The target is a phosphatidylglycerol/phosphatidylinositol transfer protein from the fungus Funneliformis, or possibly one domain of it. Its site is a largely hydrophobic face of β-strands, bordered by loops and charged side chains. The binder is a nanobody (VHH), and each chain is numbered sequentially rather than by an antibody scheme. All structures and binding effects are model predictions, and experiments might show otherwise.

Target sequence: MGTVYTYGSIIPPTKLQVTFSPEVPVAGQMDEVTISGKFTKDITENTELVVAFIDSNGAALADPTKLPACTGSGCSIKAGEQYTQTVEIQAPDSIPHSTDIFIVMGNSKTDVIGCAYVKL

Starting nanobody: QVKLQQSGGGLVQPGGSLRLSCAASESSGFVFFMGWYRQAPGNQRELVATIFGNGDIRYADSVKGRFTISRDNAKNTVYLQMNNLEPGDTAVYYCNLFALVDDFDLENYWGQGTQVTVSS

Folding the sequences together gives this model.
């Protein structure tokens, strides 16, 4: 039996702190995303980030971007330690008004460490 | 893979009420939001209501105060209570679910639609 997040539970996983540079992603351009926080689980070289841009119709504006959350062989940030990473993402070629950005960090669909969504 | 089972809908007079239901198959993953969209003939699909995992709710301006989205976590089901229906609410209503899936990726799922007709 898996964990289902949508049904009123928002406390675990931990909210990611997320900033963008430029602050509003520009269509078709690379954007620097800084993700940070202190989490209850270790972040290792096998931990991943996924970023998705979703339009007001619920459709993905591009294939989601999947990246390592922790780079370098043997990378490890222990539970309770400060995590901070800056990654580059390719913004979709079109970013309509009311686009949402979803960011998830975890090890699998049932082992999510942190998440956030950003309303544009 | 998640399946969405829609029910409800039908024919109603102006001022009437209907309740739509959308049950998600049991998911072993993380669900970001569920919601309702609608499409009338000759129009683009539009958002009606979304309920996010943290409890945030978003409504289209055209339905605020008349429609209420809710969920039952035990049944993995989202509902749309539609009150004071108007002919302009006539459309096919689609349930939508956005989730983390296998290979740590993000996907949308859509129900097959249910007809709502408001006529005198």
């Amino acid at each position: 039996m898996g964990t289902v997040y949508t049904y009123g539970s928002i406390i675990p996983p931990t909210k990611l702190q997320v900033t963008f540079s430029p602050e509003v992603p520009v269509a078709g351009q690379m954007d620097e995303v800084t993700i940070s926080g202190k989490f209850t689980k270790d972040i290792t070289e096998n931990t991943e980030l996924v970023v998705a841009f979703i339009d007001s119709n619920g459709a993905a504006l591009a294939d989601p971007t999947k990246l390592p959350a922790c780079t370098g062989s043997g990378c490890s940030i222990k539970a309770g330690e400060q995590y901070t990473q800056t990654v580059e993402i390719q913004a979709p070629d079109s970013i309509p008004h009311s686009t949402d950005i979803f960011i998830v960090m975890g090890n699998s669909k049932t082992d999510v460490i942190g998440c956030a969504y950003v309303k544009l | 893979q998640v399946k969405l089972q829609q029910s409800g809908g039908g024919l109603v007079q102006p001022g009437g009420s209907l309740r739509l239901s959308c049950a998600a198959s049991e998911s072993s993953g993380f669900v970001f939001f569920m919601g309702w969209y609608r499409q009338a003939p000759g129009n683009q699909r539009e958002l009606v209501a979304t309920i996010f995992g943290n409890g945030d709710i978003r409504y289209a301006d055209s339905v605020k105060g008349r429609f209420t989205i809710s969920r039952d976590n035990a049944k993995n089901t989202v509902y749309l209570q539609m009150n004071n229906l108007e002919p302009g609410d006539t459309a096919v209503y689609y349930c939508n679910l956005f989730a983390l899936v296998d290979d740590f990726d993000l996907e949308n799922y859509w129900g097959q639609g249910t007809q709502v007709t408001v006529s005198s």

In the starting model, the nanobody's CDR1 lies against target Tyr5, Pro13, Phe102 and Cys115, CDR2 reaches target Asp100 and Tyr117, and CDR3 spans target Val50, Val104 and Lys109. Each mutant is built on and compared with the incumbent, the best design so far. Substituted positions always belong to the nanobody.

Ser28Ile/Arg58Gln/Leu106Phe is predicted to impair binding and is discarded. In CDR2, Gln58 trades arginine's salt bridge with target Asp100 for a hydrogen bond to target Lys119. In CDR3, Phe106 keeps leucine's contacts and adds target Val104, while Ile28 in CDR1 finds no stable partner. The lost salt bridge is a plausible cost, though it is not tested alone.

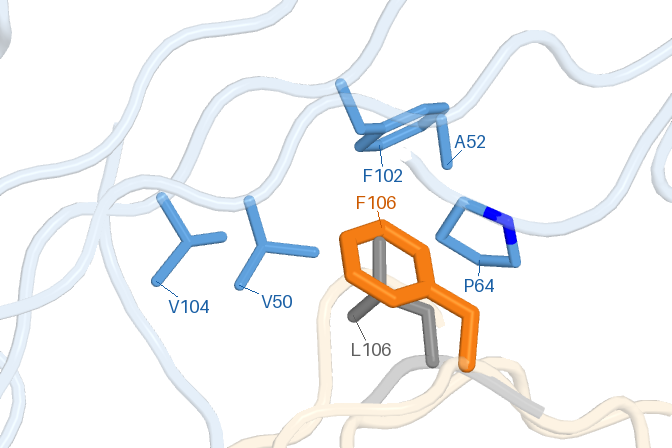
Leu106Phe near target Val50, Ala52, Pro64 and Val104, with the old side chain gray, the new one orange and target residues blue. These views use one predicted model apiece and draw its polar contacts as dashes; some don't hold up in repeat predictions, and the text doesn't count them.

Phe30Tyr is predicted to leave binding about unchanged, so the incumbent stays. The CDR1 ring retains target Pro13, Val112 and a backbone hydrogen bond with target Lys109, but exchanges target Tyr5 and Cys115 for Thr3. The added hydroxyl appears to be tolerated without benefit.

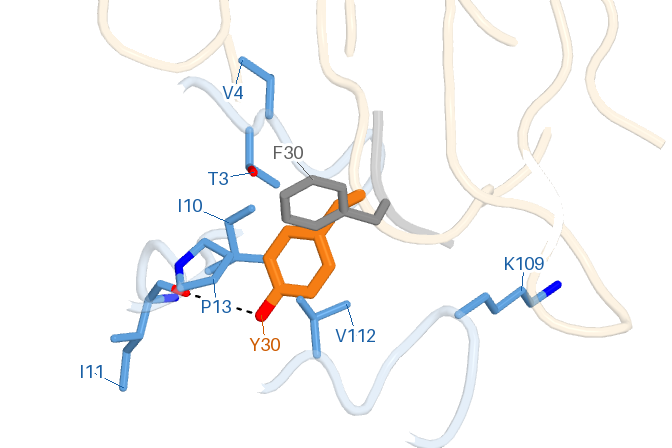
Phe30Tyr beside target Thr3, Pro13, Lys109 and Val112.

Gly29Leu/Asp105Asn is predicted to improve binding and becomes the incumbent. Position 29 in CDR1 and position 105 in CDR3 only graze the target before and after, although nanobody Phe33 gains packing against target Gly58. These contacts do not explain the gain, and neither substitution can be credited alone.

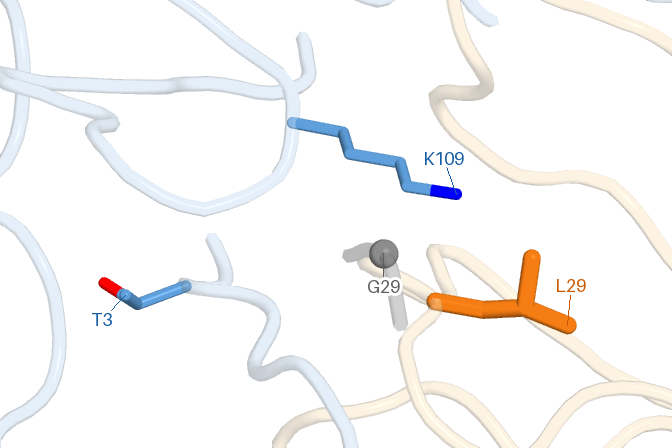
Gly29Leu with target Thr3 and Lys109.

Asn54Gln/Val101Trp is predicted to impair binding and is dropped. The longer amide in CDR2 moves from target Thr3 to Tyr5, while the tryptophan in CDR3, like the valine, merely brushes target Lys109. Neighbouring nanobody Asp102 loses its packing on that lysine, so the bulky ring may disturb the loop without adding useful contact.

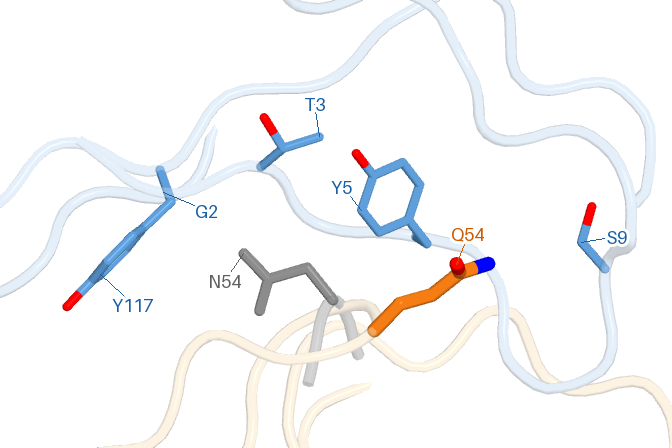
Asn54Gln near target Thr3, Tyr5 and Tyr117.

Phe33Lys is predicted to improve binding greatly and is carried forward. The CDR1 phenylalanine packs against target Ile54, Gly58 and Phe102, whereas lysine keeps only Phe102 and forms no salt bridge. Elsewhere, nanobody Leu100 gains target Val104, and framework Arg45 replaces Tyr37 in bonding to the backbone of target Asn57. A slimmer side chain may let the surfaces settle together, but the contacts do not fully account for so large an effect.

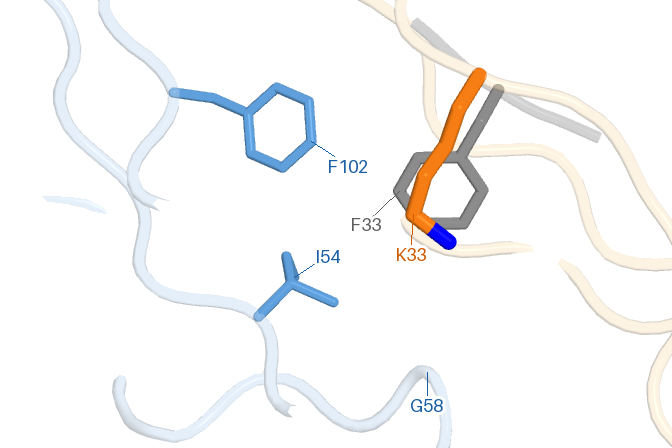
Phe33Lys beside target Ile54, Gly58 and Phe102.

For Phe32Tyr/Asn54Asp/Phe98Tyr, the prediction is sharply impaired binding, and the incumbent stands. The pose shifts: Tyr32 in CDR1 leaves target Val104 for Ile54 and Tyr117, while Tyr98 in CDR3 and the unchanged nanobody Lys33 both lose target Phe102. Position 54 remains peripheral. The new hydroxyls may fit poorly on this nonpolar patch, though their effects cannot be separated.

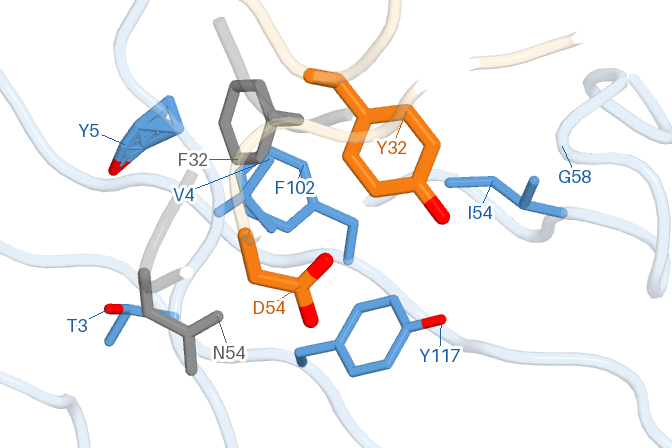
Phe32Tyr and Asn54Asp with target Val4, Tyr5, Ile54, Phe102 and Tyr117.

Glu26Pro/Phe30Leu/Asp103Pro is predicted to impair binding severely and is not kept. Leu30 holds target Val112 but slips from Tyr7, Pro13 and Cys115 toward Val4 and Thr6. Pro26 in CDR1 makes no lasting contact, and Pro103 in CDR3 loses the backbone hydrogen bond to target Lys66. The salt bridge from nanobody Asp102 to target Lys109 also disappears. Both the smaller side chain at 30 and proline's backbone constraints could contribute.

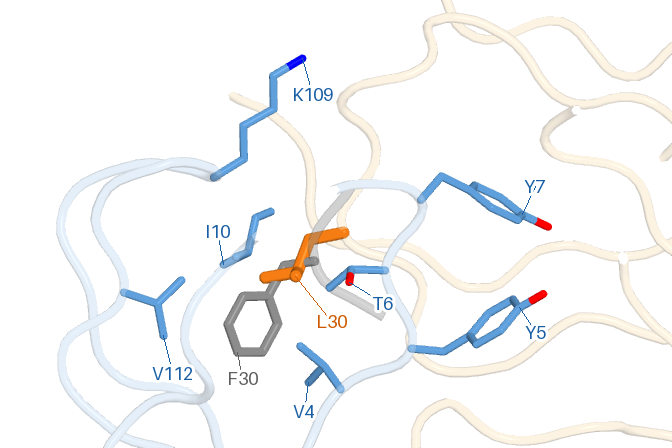
Phe30Leu among target Val4, Thr6, Tyr7 and Val112.

A large predicted impairment of binding follows Gly53Asp/Arg58Leu/Phe98Trp, which is set aside. Trp98 keeps the old packing, adds target Ala52 and Ala60, and bonds to the backbone of target Gly58. In CDR2, however, Leu58 abandons the salt bridge to target Asp100, the unchanged Asp56 loses its hydrogen bond to target Tyr117, and Asp53 hardly reaches the surface. These polar losses may outweigh the broader packing.

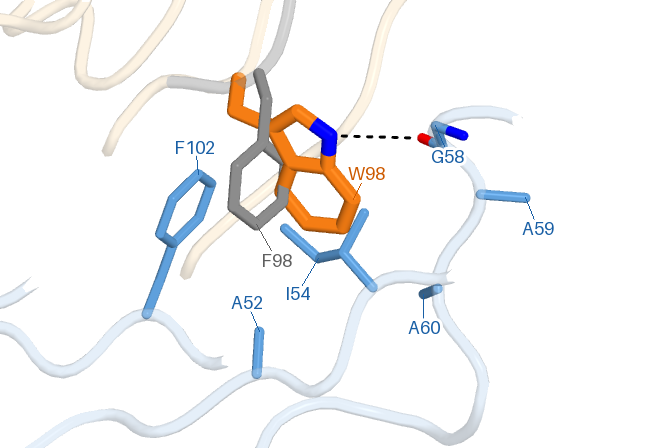
Phe98Trp against target Ala52, Ile54, Gly58, Ala60 and Phe102.

Leu106Lys is predicted to impair binding drastically, leaving the incumbent in place. Leucine rests on target Val50 and Val104, and with lysine the model finds no reliable binding arrangement. The likely reason is the cost of burying a charge against these nonpolar side chains.

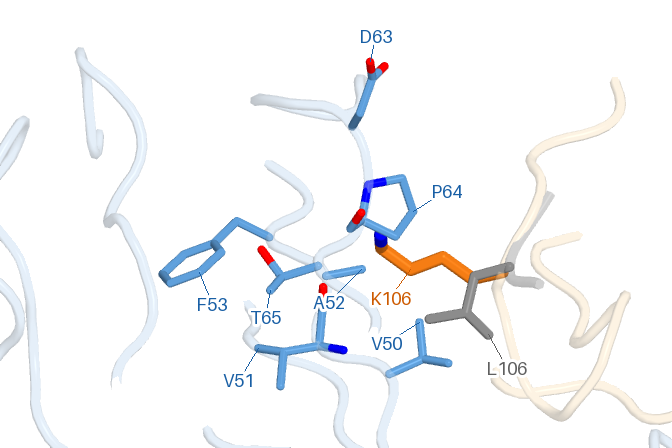
Leu106Lys, overlaid on the incumbent's pose, near target Val50, Ala52 and Pro64.

With Phe30Ile/Asp102Glu, predicted binding is heavily impaired, and neither substitution is retained. Ile30 touches target Thr6 and Val112 but, like leucine, loses Tyr7, Pro13 and Cys115. Glu102 in CDR3 preserves the salt bridge to target Lys109 without the accompanying packing. The recurring pattern suggests that position 30 needs a ring's reach, although neither aliphatic replacement is tested alone.

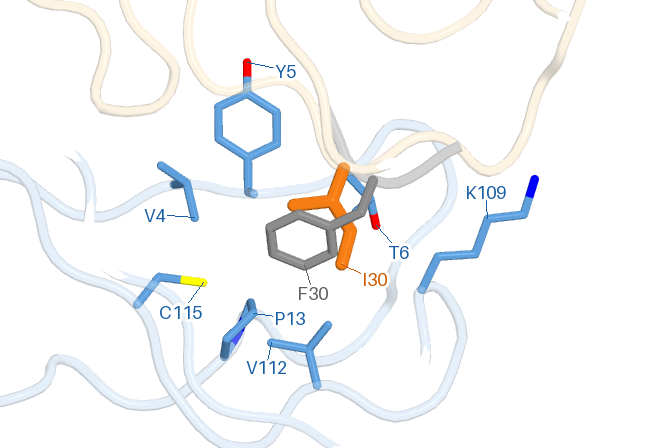
Phe30Ile with target Thr6, Pro13, Val112 and Cys115.

Leu100His is predicted to impair binding strongly and is rejected. The CDR3 leucine packs against target Val104 and Lys109, while the histidine mutant cannot be placed with confidence. A rigid, polar ring probably suits this spot less well than an aliphatic group.

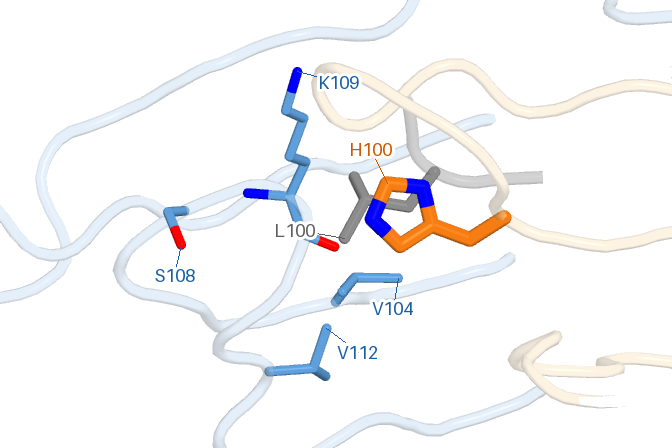
Leu100His near target Val104, Ser108, Lys109 and Val112.

Asn54Lys/Leu100His is also predicted to impair binding greatly, and the incumbent holds. Again no dependable pose emerges. Asn54 only skims the target in the incumbent, and His100 alone produces the same kind of result, so little can be inferred about lysine except that it offers no rescue.

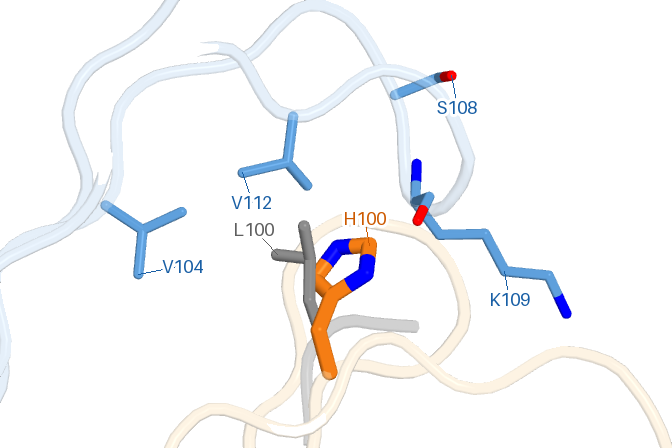
Leu100His with target Val104, Lys109 and Val112.

Asn54Gln/Asn105Glu is predicted to impair binding by a wide margin and is discarded. Gln54 makes only glancing contact with target Pro12, while Glu105 goes beyond asparagine's light touch on target Pro64 to form a salt bridge with target Lys66. The contacts do not explain the loss, and a new charge pair evidently does not guarantee a better prediction.

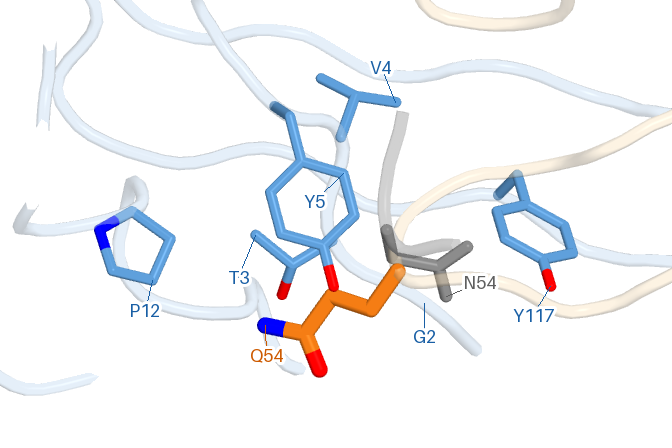
Asn54Gln near target Val4, Tyr5, Pro12 and Tyr117.

Phe30Ile/Phe104Pro is predicted to impair binding profoundly and is not adopted. No credible pose remains. In the incumbent, Phe104 of CDR3 covers target Glu48, Val50 and the stretch from Val104 to Gly106, along with Ser108. Proline removes that broad surface and constrains the loop. Since the earlier Ile30 mutant still finds a pose, Pro104 probably contributes to its loss here.

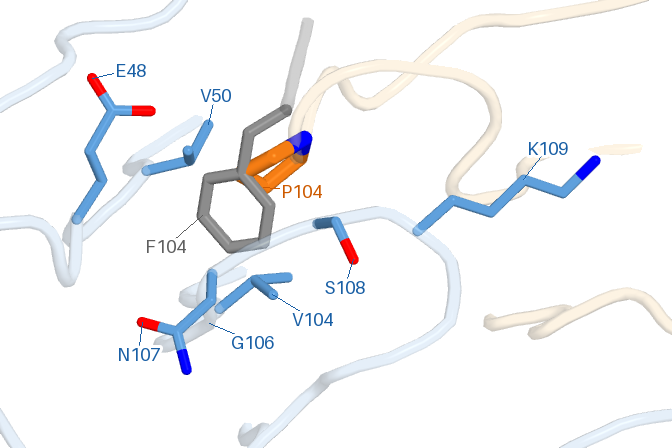
Phe104Pro facing target Glu48, Val50, Val104, Gly106 and Ser108.

On its own, Phe52Ile is predicted to impair binding, so phenylalanine stays. The CDR2 ring spans target Phe102 and Tyr117, but isoleucine reaches only Tyr117, and nanobody Asp56 loses its hydrogen bond to that tyrosine. Hydrophobicity alone seems insufficient to bridge these aromatic side chains.

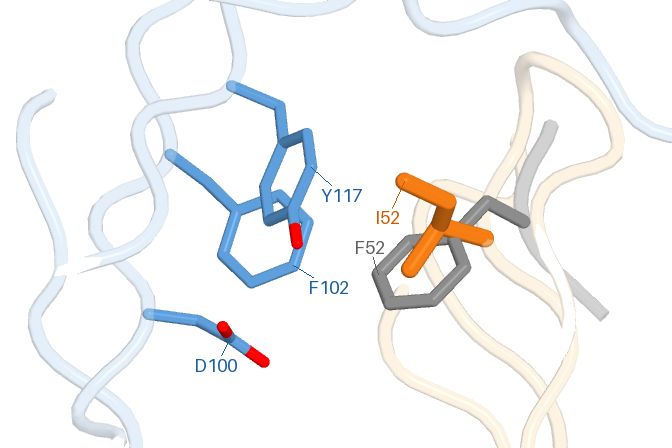
Phe52Ile beside target Asp100, Phe102 and Tyr117.

Phe32Leu/Asn54Asp/Leu100Val is predicted to improve binding and replaces the incumbent. Leu32 preserves packing on target Phe102 and Val104, Asp54 settles against target Tyr5, and Val100 keeps target Lys109 while exchanging Val104 for Val112. Nanobody Asp102 trades its salt bridge with target Lys109 for a hydrogen bond to that residue's backbone. Smaller nonpolar side chains may fit more comfortably, but no substitution is isolated, and Asp54 also occurs in a much poorer mutant.

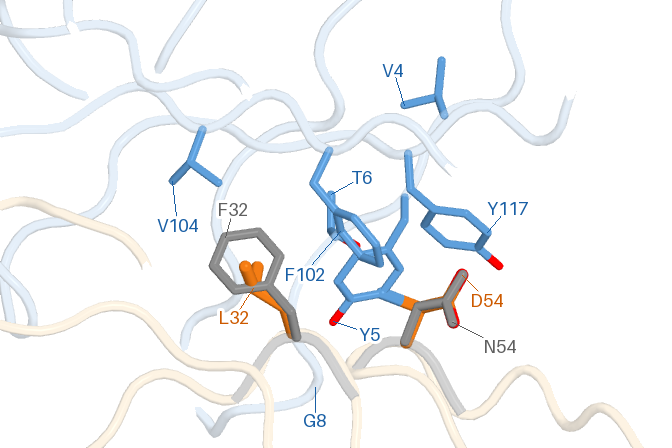
Asn54Asp and Phe32Leu with target Tyr5, Phe102, Val104 and Tyr117.

The best design overall is this incumbent, Gly29Leu/Phe32Leu/Phe33Lys/Asn54Asp/Leu100Val/Asp105Asn. It is predicted to bind far better than the starting nanobody, with a confidently modelled interface.

Final nanobody: QVKLQQSGGGLVQPGGSLRLSCAASESSLFVLKMGWYRQAPGNQRELVATIFGDGDIRYADSVKGRFTISRDNAKNTVYLQMNNLEPGDTAVYYCNLFAVVDDFNLENYWGQGTQVTVSS

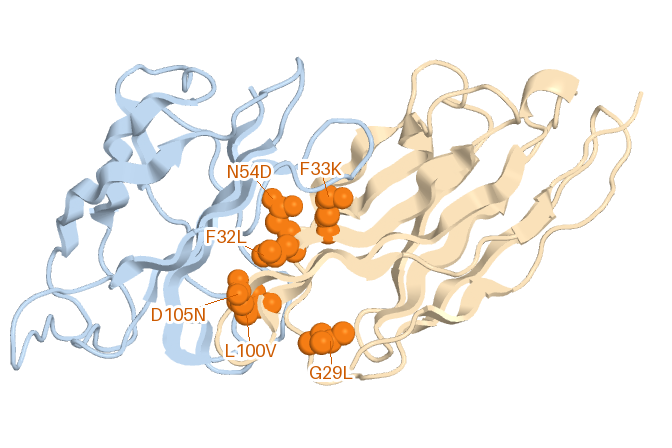
The final complex, with the target pale blue, the nanobody pale orange and side chains that differ from the start as orange spheres.

The predictions favor nonpolar coverage of the target's strand face, with side chains sized to each spot. On the nanobody, that means a ring at 30 against target Pro13, Val112 and Cys115, and Phe52 across target Phe102 and Tyr117. Phe98 lies over target Ile54 and Phe102, while Phe104 and Leu106 cover target Val50 and Val104. Leucine at 32 and valine at 100 are accommodated, and lysine is strongly preferred to phenylalanine at 33. Around the rim, the favored designs keep nanobody Arg58 paired with target Asp100, nanobody Asp56 bonded to target Tyr117, and the CDR3 backbone bonded to target Lys66.

The clearest substitutions to avoid, on these predictions, are lysine at 106, histidine at 100 and isoleucine at 52. Evidence from combined substitutions also argues, less firmly, against aliphatic residues at 30, tyrosine at 32 or 98, glutamine at 54, proline at 103 or 104, and removing Arg58.